Designing a small helical binder for a TolC family protein

The target is a TolC family protein from Bacteroidota, possibly a single domain of it. The site is a helical surface where nonpolar side chains lie among charged and polar ones, and the binder is a 72-residue miniprotein.

Target sequence: MLTGNTKIRIILKKRIAVFEKSAEQANENYRITKNKYDNGLATMTELLDADAAQISANVGVINAKADAALAYRKLLQTTGTLTIK

Starting binder: SLEEVLKAILEEAEKSGDVSPELIEIFKIVLDELLKYFEKRKKGGPPPEMIKQAEKIIVENVKNIAKKIKKN

The two are predicted to dock like this:
């Protein structure tokens, strides 16, 4: 049986993993789009869009880690305060 | 430059006193990772438009992180 603290840590780690998977997908899409662009099969606009998505996804991983750190801190504050019904 | 902008945001967060030292350390690590990522991408020879786009996206997201850590 998992405690509330342990359940929250698992949820936060799973959320980070979702962002990491999304970043992997965006990185692969960028690679494919770059190859098409180099061969004249994609436009600069398409390359910029794929790059923007790649950057946003990788920054999203960092945001998720920051969110997890903030959520964990809030949990510690709640655990160290009064128990309220 | 991107580095100068990110340094200014970090300094504001440190000076404000609204962010715990632990979260400041996490923020420093995150900014360093972003700068390393950005510099590695620049070495790959991307068009100038991609470099400018990357700077804009990174700055906006760092500002959002800074707001989130200040609220807590």
């Amino acid at each position: 049986m998992l405690t509330g603290n342990t359940k929250i840590r698992i949820i936060l780690k799973k959320r980070i993993a979702v962002f990491e998977k999304s970043a992997e997908q965006a990185n692969e899409n960028y690679r494919i789009t770059k190859n098409k662009y180099d061969n004249g099969l994609a436009t600069m606009t398409e390359l910029l869009d794929a790059d923007a998505a790649q950057i946003s996804a990788n920054v999203g991983v960092i945001n998720a880690k920051a969110d997890a750190a903030l959520a964990y801190r809030k949990l510690l504050q709640t655990t160290g305060t009064l128990t309220i019904k | 430059s991107l580095e100068e902008v990110l340094k200014a945001i970090l300094e504001e967060a440190e000076k404000s006193g609204d962010v715990s030292p632990e979260l400041i350390e996490i923020f420093k690590i995150v900014l360093d990772e972003l700068l390393k990522y950005f510099e590695k991408r620049k070495k790959g020879g991307p068009p100038p438009e991609m470099i400018k786009q990357a700077e804009k996206i990174i700055v906006e997201n760092v500002k959002n992180i800074a707001k989130k850590i200040k609220k807590n």

All structures and binding effects described here come from computation, with none measured in the laboratory. At the start, the binder's second and third helices cover a stretch running from target L48 and D51, past I55, V59 and I62, to L70 and R73. Each candidate is made from, and compared with, the parent sequence, meaning the best design so far.

What happens with L34→R and I57→V together? The pair is predicted to diminish binding greatly, and no reliable bound structure emerges. In the parent sequence, binder L34 rests against target I62, and binder I57 against target A52 and I55. A charge in this nonpolar stretch could be costly, as could a shorter side chain, but their effects cannot be separated.

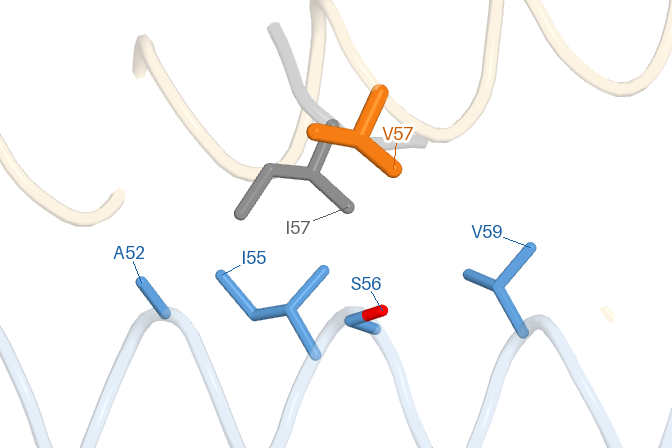
I57→V near target A52, I55 and V59, with the old side chain in gray, the new one in orange and target residues in blue. Throughout, dashed lines are the polar contacts of just the one model drawn; only those that persist from model to model count as bonds in the text.

How do E33→D and A54→G fare? Together they are predicted to diminish binding. Binder E33 only grazes target I62, whereas D33 forms a salt bridge with target K65. Glycine at binder position 54 gives up most of alanine's contact with target I55, and binder Q53 loses its hold on target L48 and A52. Lost packing and glycine's poor fit in helices may outweigh the new bridge.

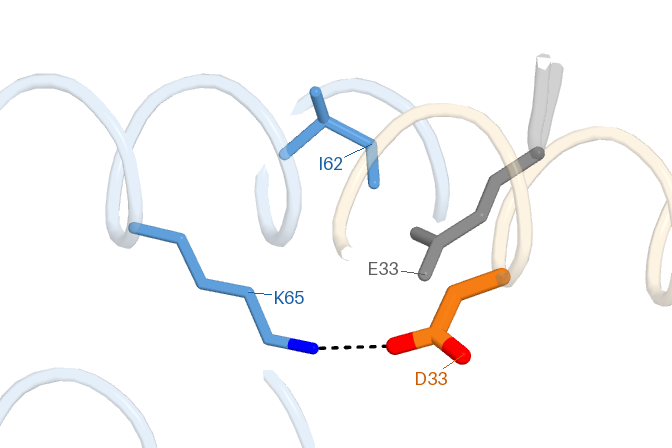
E33→D beside target I62 and K65.

What does Q53→R do alone? It is predicted to diminish binding. The arginine keeps glutamine's hydrogen bond to the backbone of target L48, but leans on L48 in place of A52. Binder P47 and M50 also lose touch with target M44 and Y30, respectively, so the longer side chain may unsettle this end of the interface.

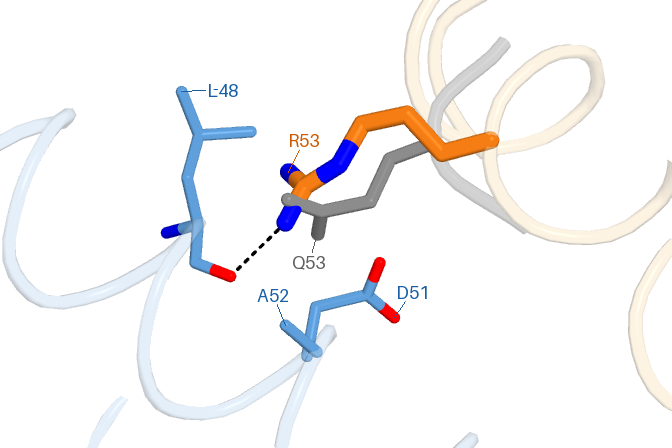
Q53→R with target L48, D51 and A52.

And M50→S? Predicted binding is essentially unchanged. Binder M50 lies against target Y30, L47, L48 and D51, while serine simply hydrogen-bonds to D51. The polar bond may compensate, or the methionine may contribute less than its reach suggests. The starting binder remains the parent sequence.

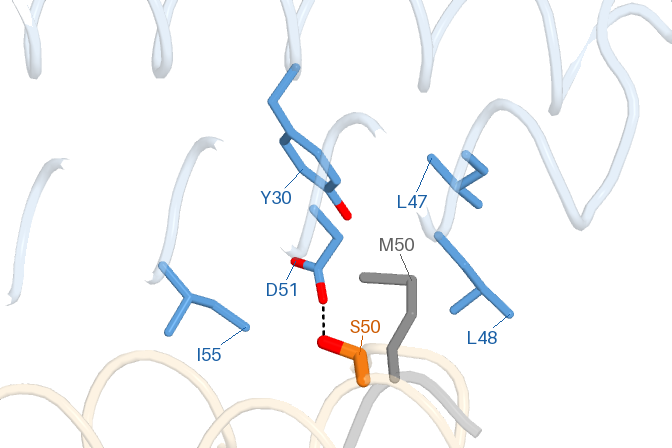
M50→S among target Y30, L47, L48, D51 and I55.

What comes of L34→F? This change is predicted to boost binding. Leucine meets target I62, and phenylalanine reaches both V59 and I62. Binder V30 also gains contact with target A66, though binder L23 slips off target L70. The broad ring probably covers this nonpolar patch more fully, and F34 is carried forward.

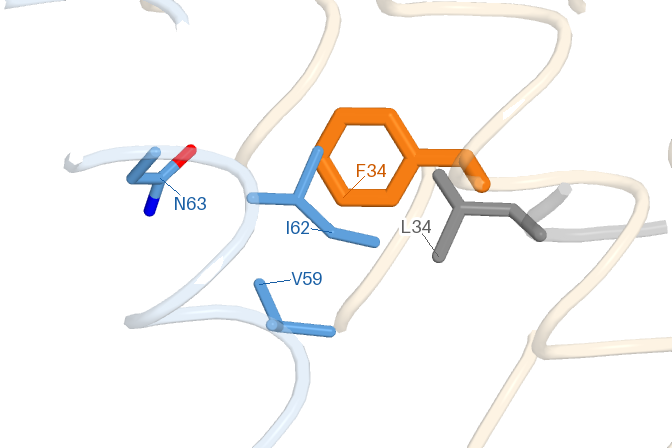
L34→F beside target V59, I62 and N63.

Do I65→V and I69→L make a difference? The pair leaves predicted binding about level. Binder position 65 only skims the target near N63 with either side chain, and L69 sits against target L70 just as I69 does. These similar nonpolar residues appear to do the same job, and neither change is kept.

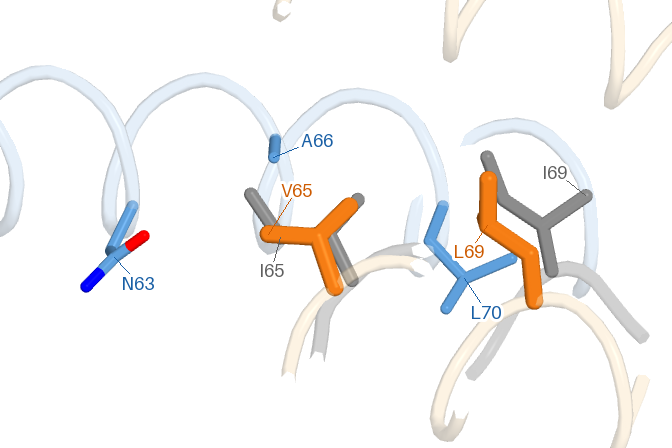
I65→V and I69→L near target N63, A66 and L70.

What is the effect of E33→G? It is predicted to diminish binding. In the current parent sequence, binder E33 lies against target I62, a contact that glycine all but loses. Glutamate's carbon stem can cover a nonpolar neighbor, so the cost may come from exposing I62, from a less stable second helix, or both.

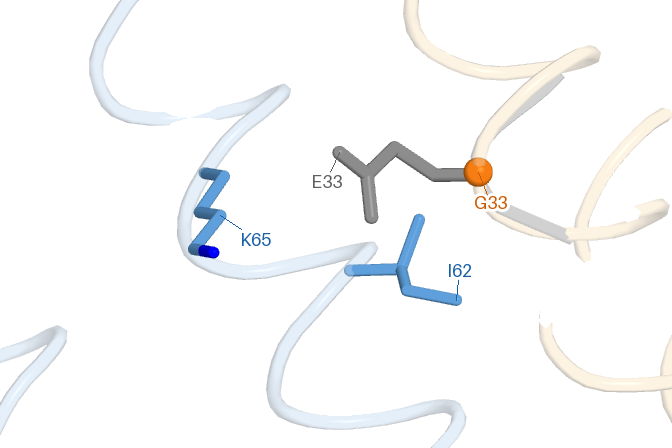
E33→G near target I62 and K65.

How does a candidate with I26→L and K68→I do? It is predicted to diminish binding sharply, and the binder can no longer be placed on the target with confidence. In the parent sequence, binder I26 touches target A69, and binder K68 forms a salt bridge with target D67. Isoleucine cannot form that bridge and leucine branches differently from I26, but which matters is unresolved.

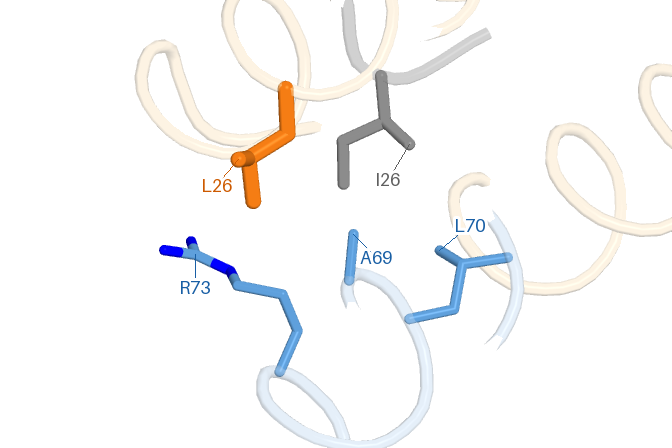
I26→L near target A69, L70 and R73.

What about S20→Q? No real shift in binding is predicted. Serine and glutamine in this binder loop both hydrogen-bond to target R73, so either polar side chain seems adequate. S20 stays.

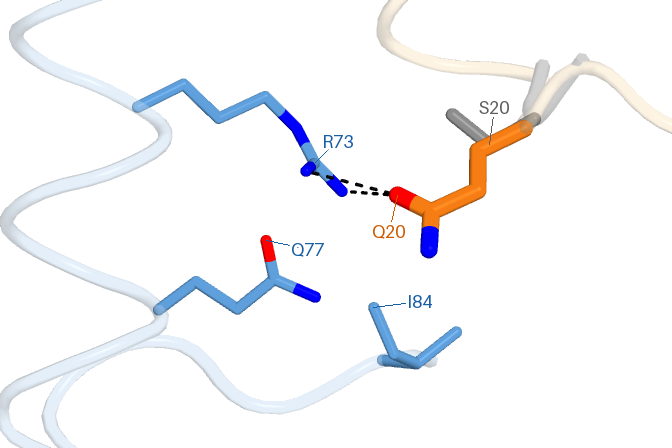
S20→Q with target R73, Q77 and I84.

Does N72→V alter anything? Predicted binding holds steady. The binder's terminal asparagine brushes target R73, K74 and Q77, and valine brushes only Q77. With so little contact either way, the position probably contributes little, and the change is dropped.

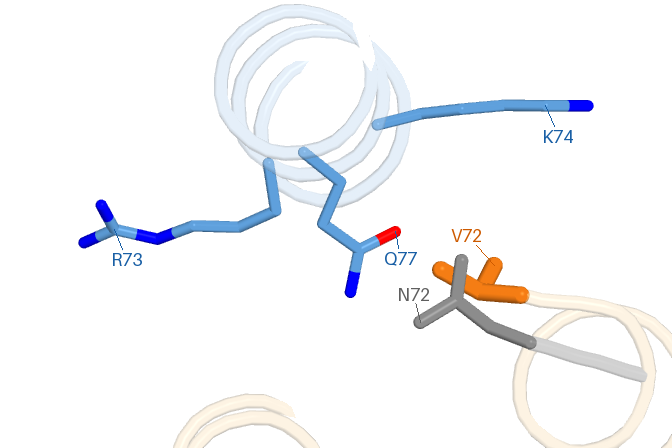
N72→V near target R73, K74 and Q77.

Where does P46→K lead? It is predicted to boost binding. Proline in this binder loop has no lasting target contact, whereas lysine lies along target Y30, forms a salt bridge with D51 and hydrogen-bonds to Q54. A long carbon stem with a positive tip seems well matched to an aromatic ring beside an acid. K46 joins F34 in the parent sequence.

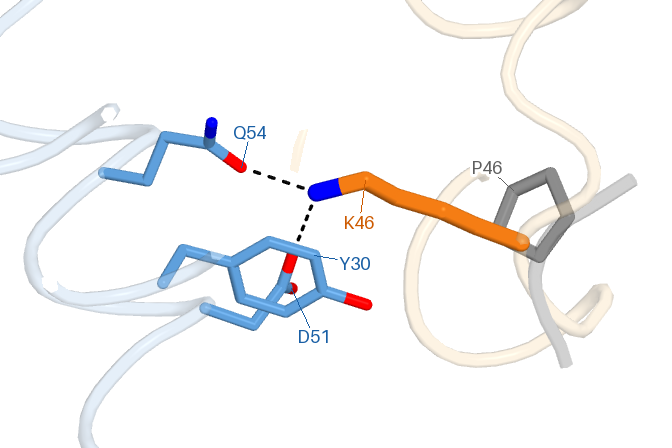
P46→K with target Y30, D51 and Q54.

What follows from Y37→T and K68→F? The combination is predicted to diminish binding. Binder Y37 rests on target N58, while the smaller threonine only grazes target I55 and I62. F68 trades the salt bridge to target D67 for contact with target L70, and the bridge from binder E33 to target K65 also disappears. Either change could be responsible.

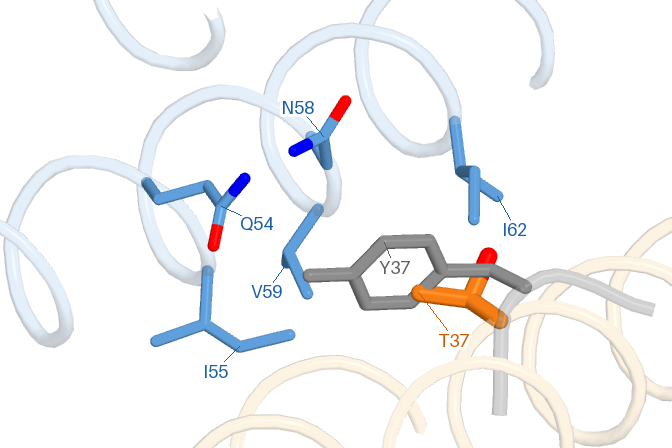
Y37→T among target Q54, I55, N58, V59 and I62.

How do F38→S and Q53→R behave as a pair? They are predicted to boost binding. Binder position 38 makes no lasting target contact before or after. Binder Q53 touches target I55, whereas R53 forms a salt bridge with target D51, hydrogen-bonds to the L48 backbone and lies against A52. Since Q53→R alone was unfavorable in the starting binder, the gain could depend on S38 or on the intervening changes. Both are carried forward.

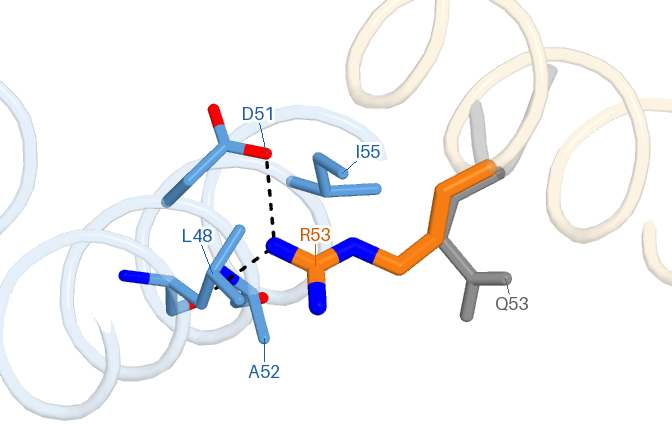
Q53→R with target L48, D51, A52 and I55.

What does K68→Y bring? Binding is predicted to stay much the same. The binder gives up its salt bridge to target D67, and the ring settles against target L70. The bridge thus looks replaceable, which hints that Y37→T caused the loss seen alongside K68→F. The parent sequence keeps K68.

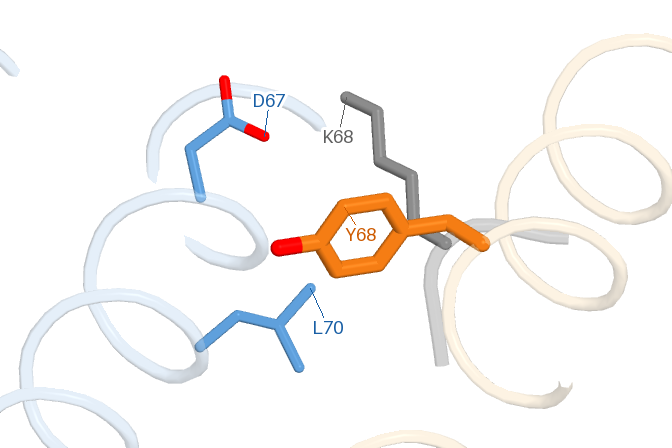
K68→Y beside target D67 and L70.

How does R53→I compare? It has little predicted effect on binding. Isoleucine exchanges arginine's contacts with target L48, D51 and A52 for packing against I55, while binder K46 gains a hydrogen bond to target Y30. Position 53 seems able to use either polar or nonpolar neighbors, so its salt bridge is probably not essential. R53 is retained.

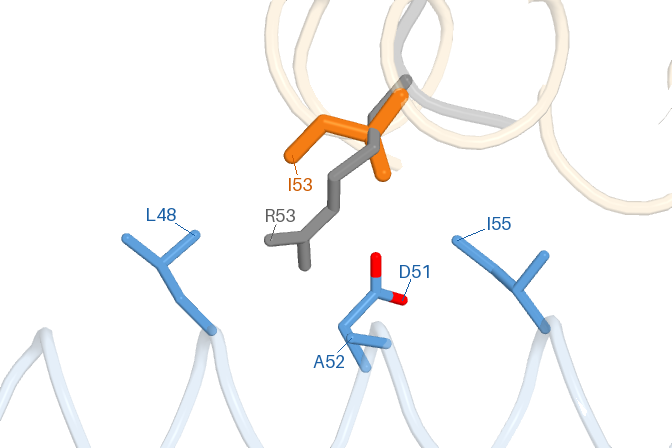
R53→I with target L48, D51, A52 and I55.

What of E22→R with I65→L? The predicted outcome is a near tie with the parent sequence. Binder R22 still lies against target R73 but loses glutamate's salt bridge, while binder L65 makes firmer contact with target A66. The effects may cancel or may both be small, and neither change is kept.

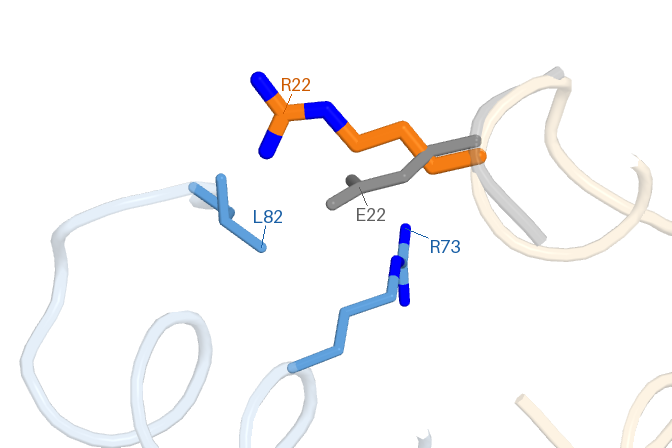
E22→R near target R73 and L82.

Does L23→A matter? Predicted binding hardly moves. Binder L23 leans on target R73, and alanine has no lasting target contact. That packing appears dispensable, perhaps because binder S20 and E22 also engage R73. The parent sequence stays as it is.

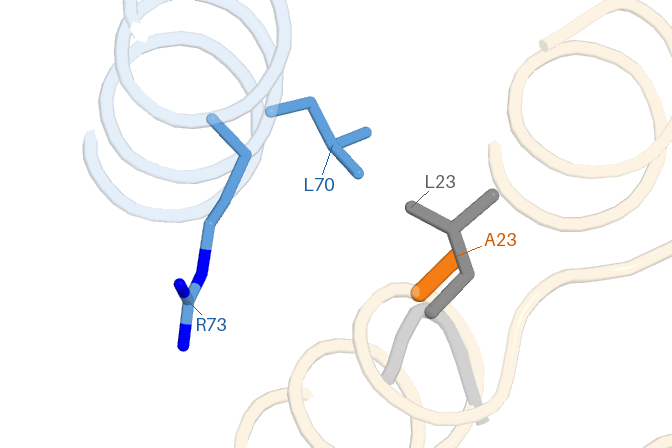
L23→A near target L70 and R73.

What results from V62→A and N72→Q? Together they leave predicted binding about where it is. Binder position 62 has no sustained target contact with either residue, and Q72, like N72, merely brushes target K74. Neither change is carried forward.

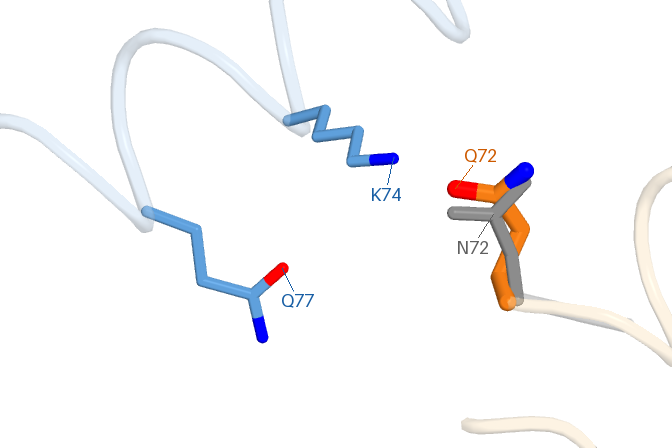
N72→Q near target K74 and Q77.

The best design overall carries L34→F, F38→S, P46→K and Q53→R. It is predicted to bind far better than the starting binder, and its interface is modelled with confidence.

Final binder: SLEEVLKAILEEAEKSGDVSPELIEIFKIVLDEFLKYSEKRKKGGKPPEMIKRAEKIIVENVKNIAKKIKKN

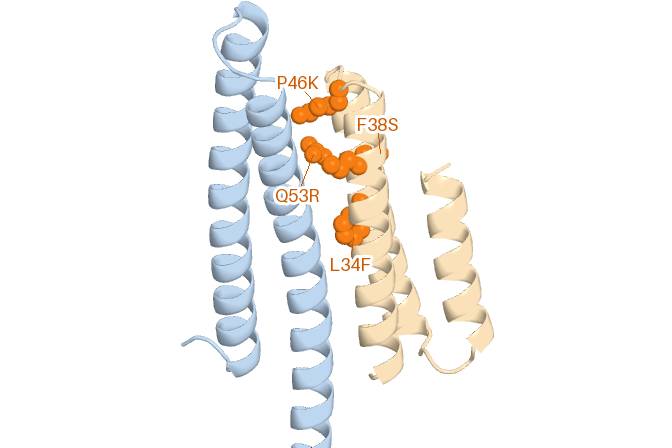
The final complex, with the target in pale blue, the binder in pale orange and the side chains that differ from the start as orange spheres.

What, then, does this target want from a binder? The predictions favor nonpolar cover across the middle of the site: an aromatic ring at binder position 34 over target V59 and I62, with the stem of binder E33 also against I62. Around these, the best design sets binder A54 and I57 against target I55, Y37 against N58, and I26 against A69, though these positions were changed only in pairs.

Near target D51, the predictions favor a long, positive side chain at binder position 46, which also reaches target Y30 and Q54. Binder R41 and R53 pair with D51 too, although position 53 accepts isoleucine, and the gain with R53 comes only in a candidate that also has S38. Binder positions 20, 22, 23, 50, 62, 65, 69 and 72 tolerate the substitutions tried, and position 68 accepts tyrosine.

The predictions argue against glycine at binder position 33. They also counsel caution with a charge at 34, glycine at 54, smaller residues at 37 or 57, and I26→L with K68→I, bearing in mind that each of these losses comes from paired changes.